# A Minibinder on an Archaeal Protease: Reading the Interface Mutation by Mutation

## The starting design and how it sits

The target is a protease from Archaea, possibly one domain of a longer protein. The binder is a 72-residue minibinder. Every complex described here is a computed model, and every binding outcome is a prediction from those models, not a measurement.

Target sequence: MKVAILLDNYVEEVEFLYPYYRLKEEGFEVVSLAHREGEYRGKNGMVLRAERSLGKDDHLNFDAVFIPGGYAPDHLRRHREMVDFIRSMNSSGKVIAAVCHGPWLLASAEIISGKRVTSFHSIRDDLVHAGAIYTGNTVEVDGNIITGTDPSALPPMMREMIRILKRNP

Starting binder sequence: SRQFREDADVLRRHGIAVRYDDEGRAYLGPINERGDVPDPLARFPSPDSAPAFLRVLSKFAAVLRADDALRQ

The predicted pose of the binder on its target:
Amino acid sequence: MKVAILLDNYVEEVEFLYPYYRLKEEGFEVVSLAHREGEYRGKNGMVLRAERSLGKDDHLNFDAVFIPGGYAPDHLRRHREMVDFIRSMNSSGKVIAAVCHGPWLLASAEIISGKRVTSFHSIRDDLVHAGAIYTGNTVEVDGNIITGTDPSALPPMMREMIRILKRNP
Amino acid sequence: SRQFREDADVLRRHGIAVRYDDEGRAYLGPINERGDVPDPLARFPSPDSAPAFLRVLSKFAAVLRADDALRQ
């Protein structure tokens, strides 16, 4: 099982770091993925490394994607290839998880209309106008889409993500 | 500090080392077979980043403590 964790500047570092190590602990192959491989600066000044550049058709190479928050989702959604990657992952039925502001990218990918979602509270109106059913729960699961509010949501989000991935090859 | 050691211990229990390079820059990573952290995923750009490092370490340890509680 191979999982992409997206990266861009101004990420909330813990929302990248915890899923990366937690999923590796579970035995998944985990790749930090950005529009271009290299170094990115997190919200609190930590330098984080993107191990790979997003390639064409990478939705075929990953079983899941995790989208950390901070301001990184706003940078990510400026790249059409990133938005297309998320849309293709969704249309392939792959697992998509997004925490905090991460659901901004899901809205840009147009995959949350009619879906039950949560997020950091400041982007609620954006998600509602994108057609989502906003619950405000700490963690929300609707089919292949897992969303969470903030760092406190990360452990239960990973539990749901792992459960879904291990349920079916 | 005491808080630093406690937070670093939480990370270590989860297989995550806190290391310093020869220039005093802090970084994180899994420990390899040699006890090193090759190709660090995350680092701070200078020794002057110590307050920011401690803030991130504290946030990370808090999430790991919550994870420990969830898995009981």
């Amino acid at each position: 099982m191979k999982v992409a964790i997206l990266l861009d500047n101004y990420v909330e570092e813990v929302e990248f770091l915890y899923p990366y190590y937690r999923l590796k602990e579970e035995g998944f192959e985990v790749v930090s993925l950005a529009h271009r491989e290299g170094e990115y600066r997190g919200k609190n000044g930590m330098v984080l490394r993107a191990e790979r550049s997003l390639g064409k058709d990478d939705h075929l190479n990953f079983d899941a994607v995790f989208i950390p928050g901070g301001y990184a989702p706003d940078h990510l959604r400026r790249h059409r290839e990133m938005v297309d990657f998320i849309r293709s992952m969704n249309s392939s039925g792959k697992v998509i998880a997004a925490v905090c502001h991460g659901p901004w990218l899901l809205a840009s990918a147009e995959i949350i209309s009619g879906k039950r979602v949560t997020s950091f509270h400041s982007i609620r109106d954006d998600l509602v106008h994108a057609g989502a059913i906003y619950t405000g729960n700490t963690v929300e699961v609707d089919g292949n889409i897992i969303t969470g509010t903030d760092p406190s949501a990360l452990p239960p989000m990973m539990r749901e993500m792992i459960r879904i991935l291990k349920r079916n090859p | 500090s005491r808080q630093f050691r406690e937070d670093a211990d939480v990370l270590r229990r989860h297989g995550i080392a806190v290391r310093y390079d020869d220039e005093g820059r802090a970084y994180l990573g899994p420990i390899n077979e040699r006890g090193d952290v090759p190709d660090p995923l995350a680092r701070f750009p200078s020794p002057d980043s110590a307050p920011a490092f401690l803030r991130v370490l504290s946030k990370f340890a808090a999430v790991l403590r919550a994870d420990d509680a969830l898995r009981q």

Two parts of the binder do most of the touching. Its third strand runs beside a target strand: Leu41 and Arg43 form backbone hydrogen bonds with the target's Arg49 and Val47, and the Arg43 side chain pairs with the target's Glu39. Its second helix lies across target helices. There, binder residues Phe60, Val63, Leu64 and Leu70 cover a greasy surface that includes target residues Val14, Leu17, Tyr18, Leu154 and Pro155. Charged binder residues Lys59, Asp67 and Arg71 meet target charges around that patch.

Each step below mutates the incumbent, the best design so far. A mutation is carried forward only if its step produces a new incumbent.

## Step 1: F60L + V63F + L64A

**Problem:** Three neighbors on the binder's second helix change together. Phe60 touches the target's Val14, Leu17, Tyr18 and Tyr21; Val63 reaches Val14, Tyr18, Pro151, Leu154 and Pro155; Leu64 rests on Tyr18. What happens when the greasy volume is redistributed this way?

**Solution:** The variant scores far below the incumbent, so the starting design stays. The model gives no placement reliable enough for reading new contacts. A likely reason is that shrinking two side chains while enlarging a third disturbs the fit of the helix, but the three effects cannot be separated.

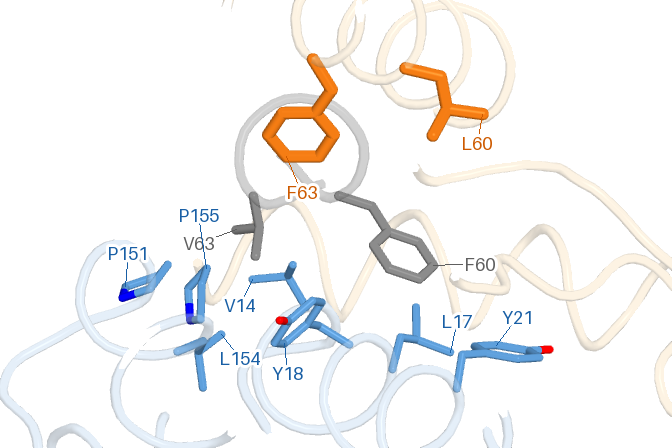
Close-up of F60L and V63F near target residues Val14, Leu17, Tyr18, Tyr21, Pro151, Leu154 and Pro155, with the old side chains gray, the new ones orange and the target blue. The close-ups each come from a single predicted structure, whose polar contacts are dashed; a bond that most other predictions lack is treated as absent in the text.

## Step 2: P30L + A52S + A66R

**Problem:** Pro30, on the binder's second strand, sits against the target's Tyr21. Ala52 and Ala66, both on the second helix, come near Asn44 and Pro155 but make little of it. What do a larger greasy residue, a small polar one and a long charged one bring?

**Solution:** Predicted affinity is higher, and all three mutations enter the new incumbent. Leu30 still covers Tyr21, Ser52 hydrogen-bonds to the backbone of Asn44, and Arg66 now lies against Ser152. Asp67 loses its salt bridge with the target's Arg22. The gain may come from the added contacts at positions 52 and 66, though this step cannot divide the credit.

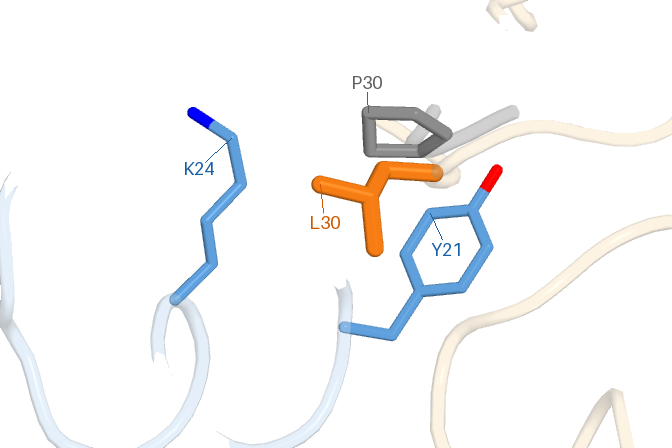
Close-up of P30L beside target residues Tyr21 and Lys24.

## Step 3: L28V + R43M + V56I

**Problem:** Leu28, on the second strand, rests on the target's Met46. Arg43 pairs with Glu39 and also covers Val47. Val56, on the second helix, touches Glu13, Asn44 and Met46. Can uncharged or reshaped greasy side chains do these jobs?

**Solution:** This combination is predicted to be deleterious, and the incumbent stands. Ile56 keeps all of Val56's contacts, but Val28 nearly loses Met46, and Met43 retains only the backbone hydrogen bond with Val47. The likely cost is the missing charge pair with Glu39, the thinner greasy contact, or both.

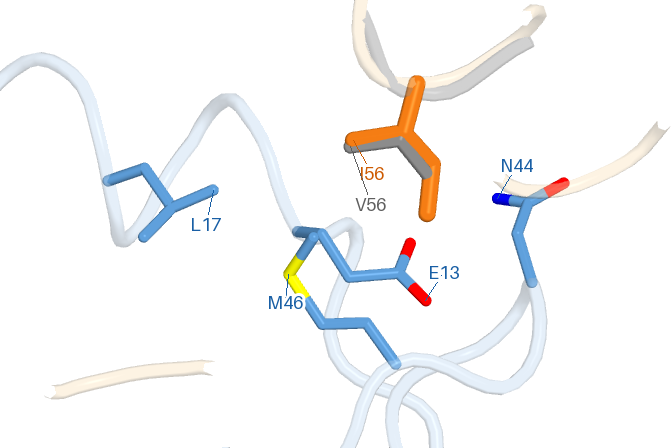
Close-up of V56I near target residues Glu13, Leu17, Asn44 and Met46.

## Step 4: L64K

**Problem:** Leu64 of the second helix presses on the target's Tyr18. Arg22 and Glu25 lie close by. What does a lysine do here, with one like and one opposite charge in reach?

**Solution:** Computed binding goes down sharply, and the mutation is dropped. Lys64 does form a salt bridge with Glu25, but it also crowds the like-charged Arg22 and gives up Tyr18. The whole pose shifts, and Leu30 loses Tyr21. Apparently one new charge pair does not repay replacing a greasy side chain at this spot.

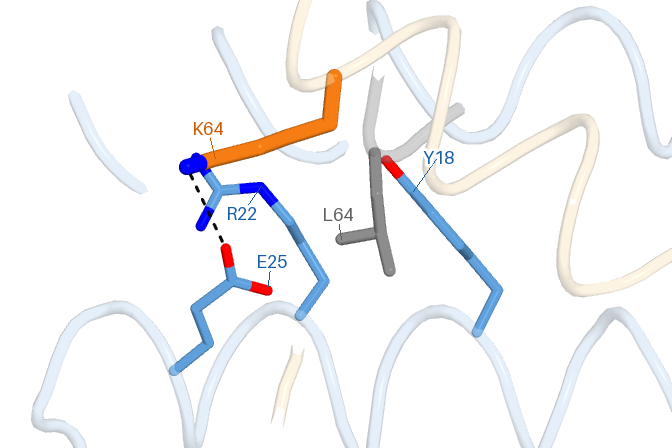
Close-up of L64K near target residues Tyr18, Arg22 and Glu25.

## Step 5: L41I + F60L + R66E

**Problem:** Leu41, on the third strand, covers the target's Phe16 and Tyr20. Phe60 touches Val14, Leu17, Tyr18 and Tyr21, and Arg66 lies against Ser152. Two greasy swaps and a charge reversal arrive together. Where does that leave the design?

**Solution:** The set is predicted to be neutral, so the incumbent is kept. Ile41 keeps its partners and also touches Tyr21, Arg49 and Glu51. Leu60 loses only Tyr21, while Glu66 makes almost no contact. Greasy character survives at positions 41 and 60, which may explain the tolerance, although gains and losses could also be cancelling out.

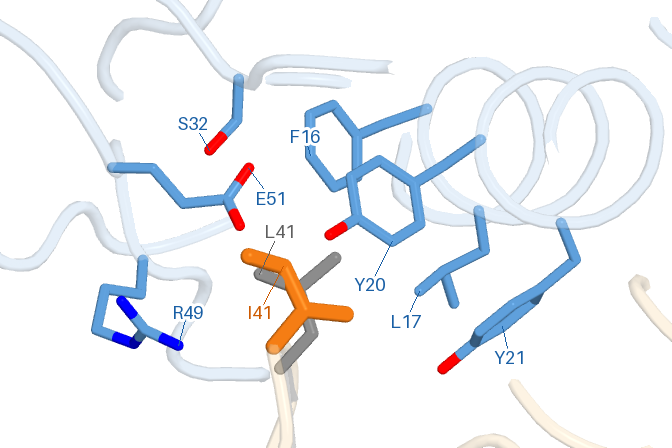
Close-up of L41I near target residues Phe16, Leu17, Tyr20, Tyr21, Ser32, Arg49 and Glu51.

## Step 6: F44L + D67F + R71H

**Problem:** Phe44, in a loop, covers the target's Gly45 and Met46. On the second helix, Asp67 hydrogen-bonds to Tyr18 and touches Pro155, with Glu25 uncomfortably near. Arg71 pairs with Glu25 but sits close to Arg22. How much do these side chains matter?

**Solution:** Overall, the variant scores level with the incumbent, which remains in place. Leu44 holds Met46, Phe67 covers Arg22 and Pro155, and His71 has little to touch. The original Asp67 and Arg71 each sit near a like charge as well as a useful partner, so removing them may cost little on balance.

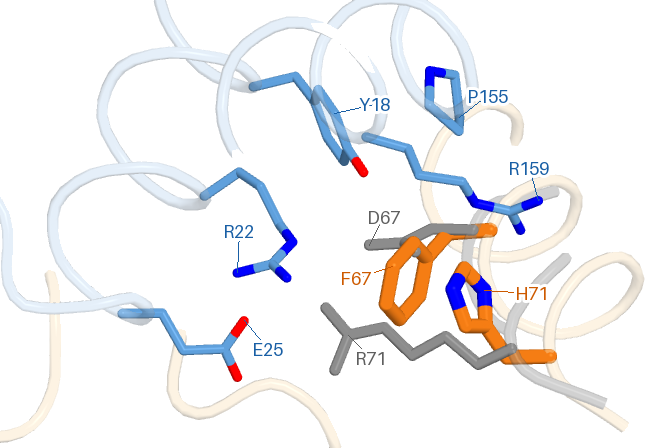
Close-up of D67F and R71H near target residues Tyr18, Arg22, Glu25, Pro155 and Arg159.

## Step 7: K59S

**Problem:** Lys59, on the second helix, forms a salt bridge with the target's Glu12 and touches Val14. Is that charge pair essential?

**Solution:** The mutation is predicted to be harmless but brings no gain, so Lys59 stays. Ser59 still touches Val14, while the pairing with Glu12 is gone. The likely lesson is that this salt bridge contributes little in the model.

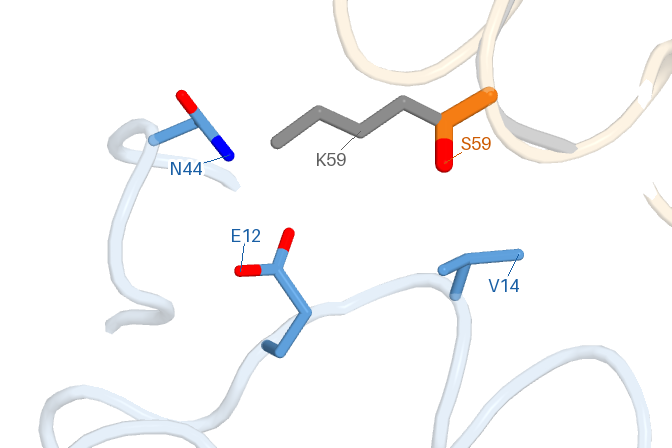
Close-up of K59S near target residues Glu12, Val14 and Asn44.

## Step 8: L28W + A42I + F60W

**Problem:** Leu28 and Ala42, on neighboring strands, both touch the target's Met46. Phe60 sits among Val14, Leu17, Tyr18 and Tyr21. All three become bulkier. Does more surface mean more binding?

**Solution:** Predicted affinity is much lower, and none of the three is kept. On paper the contacts look respectable: Trp28 holds Met46 and adds a backbone hydrogen bond to Tyr21, Ile42 reaches Leu17, Met46 and Leu48, and Trp60 loses only Tyr18. The contact pattern therefore does not explain the drop; excess bulk is a possible cause.

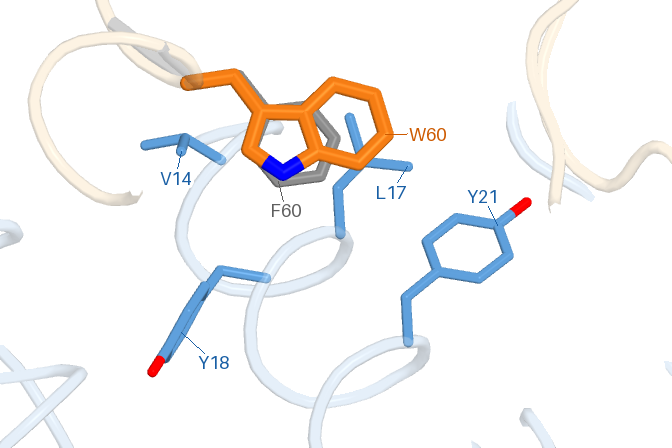
Close-up of F60W near target residues Val14, Leu17, Tyr18 and Tyr21.

## Step 9: D39E + D67I + L70Q

**Problem:** Asp39, in a loop, forms a salt bridge with the target's Arg49. Asp67 hydrogen-bonds to Tyr18 and touches Pro155. Leu70, near the end of the second helix, covers Pro155, Pro156 and Arg159. What follows from a longer acid, a greasy swap and a polar one?

**Solution:** The combination is predicted to be strongly harmful, and the incumbent stays. Glu39 finds no lasting partner, Ile67 keeps Tyr18 and Pro155 in contact, and Gln70 trades its cover over the prolines for a hydrogen bond to Arg159. Lost greasy contact at position 70 and the lost salt bridge at 39 are both plausible causes.

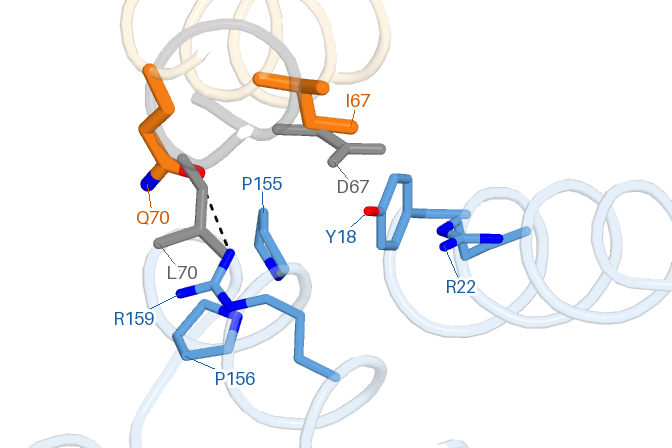
Close-up of D67I and L70Q near target residues Tyr18, Arg22, Pro155, Pro156 and Arg159.

## Step 10: A42I + R43H + L70A

**Problem:** Ala42 touches the target's Met46, Arg43 pairs with Glu39 beside Val47, and Leu70 covers Pro155, Pro156 and Arg159. One residue grows while two shrink. What is the net effect?

**Solution:** This variant ranks far beneath the incumbent, and nothing carries over. Ile42 moves to Leu17 and Leu48, His43 keeps Val47 but not Glu39, and Ala70 hardly meets the target. Losing a charge pair and greasy cover probably hurts, but the share of each mutation is unknown.

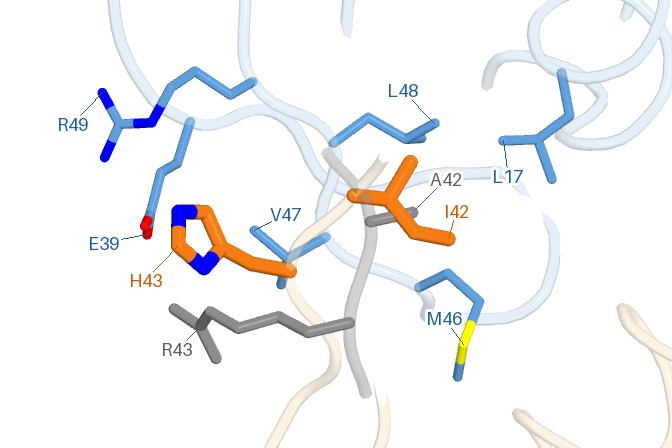
Close-up of A42I and R43H near target residues Leu17, Glu39, Met46, Val47, Leu48 and Arg49.

## Step 11: L30E

**Problem:** Leu30, gained in step 2, rests on the target's Tyr21, and Lys24 is nearby. Would an acid do better?

**Solution:** Computed binding goes essentially nowhere, so Leu30 remains. Glu30 stays against Tyr21 and forms a salt bridge with Lys24, while Leu28 shifts from Met46 to Tyr21. The new charge pair may simply offset what is lost nearby.

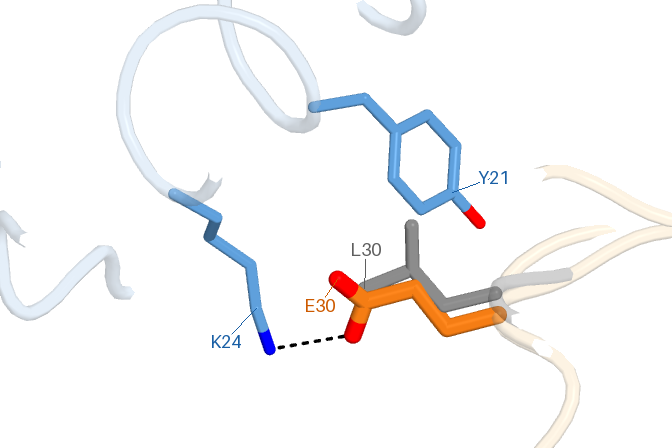
Close-up of L30E near target residues Tyr21 and Lys24.

## Step 12: L30P

**Problem:** The same Leu30, still touching Tyr21, now returns to the proline of the starting design. Does the incumbent depend on it?

**Solution:** Reverting is predicted to be neutral, and the incumbent keeps Leu30. Pro30 has no stable target contact, yet Asp67 regains its salt bridge with Arg22. This suggests that P30L was not the main source of the gain in step 2.

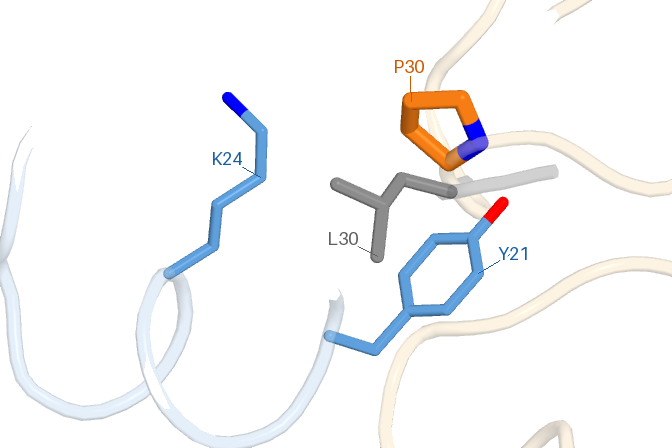
Close-up of L30P near target residues Tyr21 and Lys24.

## Step 13: L41Y + V63I + R71E

**Problem:** Leu41 covers the target's Phe16 and Tyr20. Val63 touches Val14, Tyr18, Pro151, Leu154 and Pro155. Arg71 pairs with Glu25 near Arg22. Can an aromatic, a slightly larger greasy residue and a reversed charge stand in?

**Solution:** The trio scores neither clearly above nor clearly below the incumbent, which is retained. Tyr41 hydrogen-bonds to the backbone of Leu17 and still covers Tyr20, Ile63 keeps every contact of Val63, and Glu71 pairs with Arg159 instead. Each replacement finds suitable partners, which probably accounts for the tolerance.

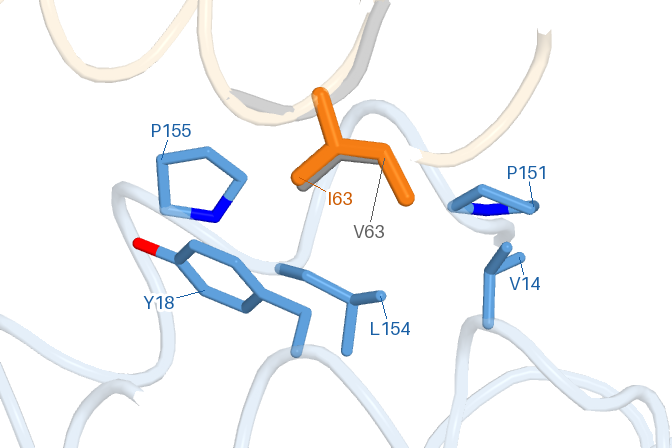
Close-up of V63I near target residues Val14, Tyr18, Pro151, Leu154 and Pro155.

## Step 14: L28Y

**Problem:** Leu28 rests on the target's Met46. Does a larger aromatic with a polar hydroxyl serve as well?

**Solution:** Predicted affinity is lower, and Leu28 stays. Tyr28 still touches Met46, its backbone hydrogen-bonds to Tyr21, and Asp67 regains Arg22. These contacts do not explain the loss; the added size or polarity may suit the spot poorly.

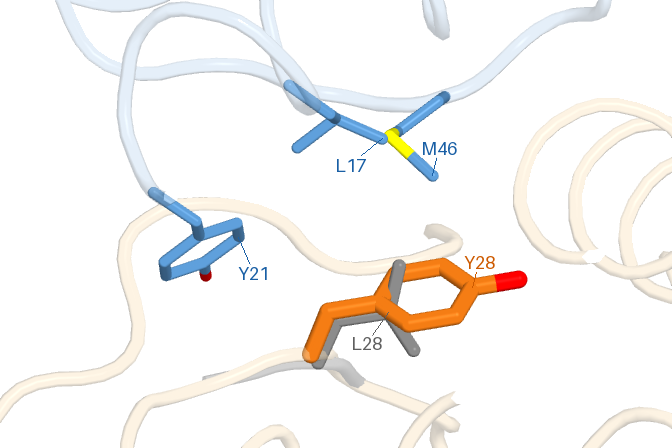
Close-up of L28Y near target residues Leu17, Tyr21 and Met46.

## Step 15: A42G

**Problem:** Ala42, on the third strand, touches the target's Met46. What happens when even its methyl group is removed?

**Solution:** The mutation is predicted to be beneficial, and A42G joins the incumbent. Gly42 makes only faint contact with Met46, Val47 and Leu48, so added contact is not the explanation. Relief of crowding beside the target strand is a reasonable inference.

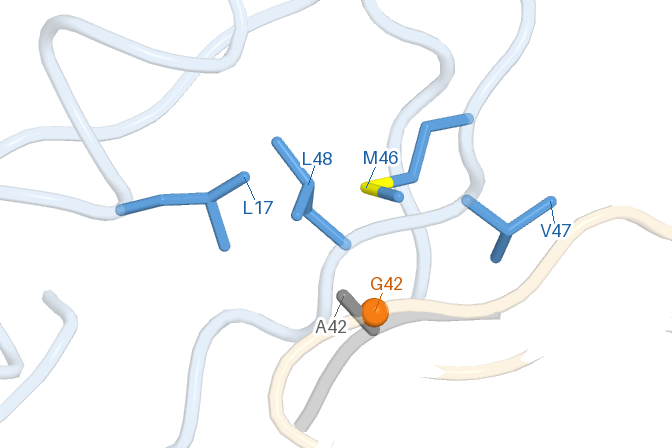
Close-up of A42G near target residues Leu17, Met46, Val47 and Leu48.

## Step 16: R55T + L70E + R71Y

**Problem:** Three second-helix residues change. Arg55 hydrogen-bonds to the target's Asn44, Leu70 covers Pro155, Pro156 and Arg159, and Arg71 hydrogen-bonds to Tyr21 and pairs with Glu25. Can the helix spare them?

**Solution:** The variant scores below the incumbent, which is unchanged. Thr55 and Tyr71 make little contact, and Glu70 gains a salt bridge with Arg159 but loses the prolines. The likely cost is several lost contacts at once, with no single mutation identifiable as the cause.

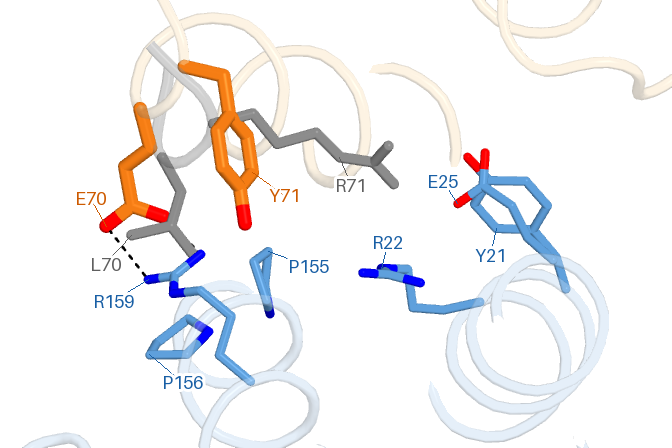
Close-up of L70E and R71Y near target residues Tyr21, Arg22, Glu25, Pro155, Pro156 and Arg159.

## The best design

The overall best is the incumbent from step 15: the starting design plus P30L + A52S + A66R + A42G. It is predicted to bind far better than the start.

Final binder sequence: SRQFREDADVLRRHGIAVRYDDEGRAYLGLINERGDVPDPLGRFPSPDSAPSFLRVLSKFAAVLRRDDALRQ

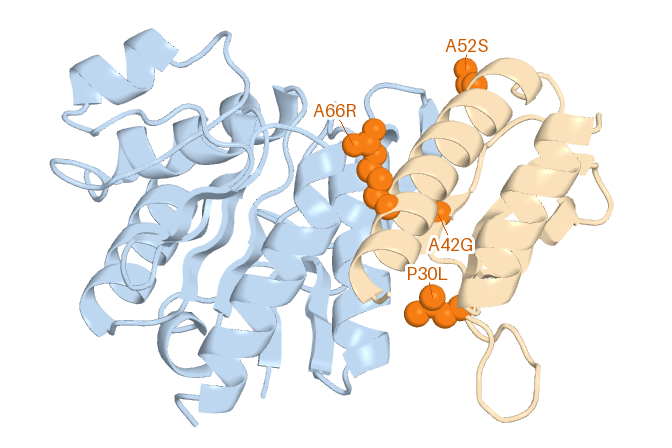
The whole final complex, with the target pale blue, the binder pale orange, and the side chains that differ from the start shown as orange spheres.

## What this target wants from a binder

The predictions favor a greasy second helix over the target's Val14, Tyr18, Leu154 and the prolines at 155 and 156. Leu64 should stay greasy: lysine there is costly by itself. Leu70 probably should too, since glutamine, alanine and glutamate all appear in losing combinations, though never alone. Position 63 accepts valine or isoleucine, while phenylalanine appears only in a failed trio. Position 60 tolerates leucine in one combination, but leucine and tryptophan each also appear in a large loss.

Along the strand, the predictions favor a very small residue at position 42. Glycine helps on its own, and isoleucine occurs in two large losses. Leucine is the safest choice at 28, where tyrosine alone hurts. Arg43, facing Glu39, looks worth keeping, because both uncharged or weakly charged replacements come in losing sets.

Other positions are more forgiving. Position 30 takes leucine, proline or glutamate, position 59 does not need its lysine, and position 41 accepts isoleucine or tyrosine in mixed sets. What to avoid, by these predictions, is bulk at 42, charge at 64, and trading greasy cover near the prolines for a single polar contact.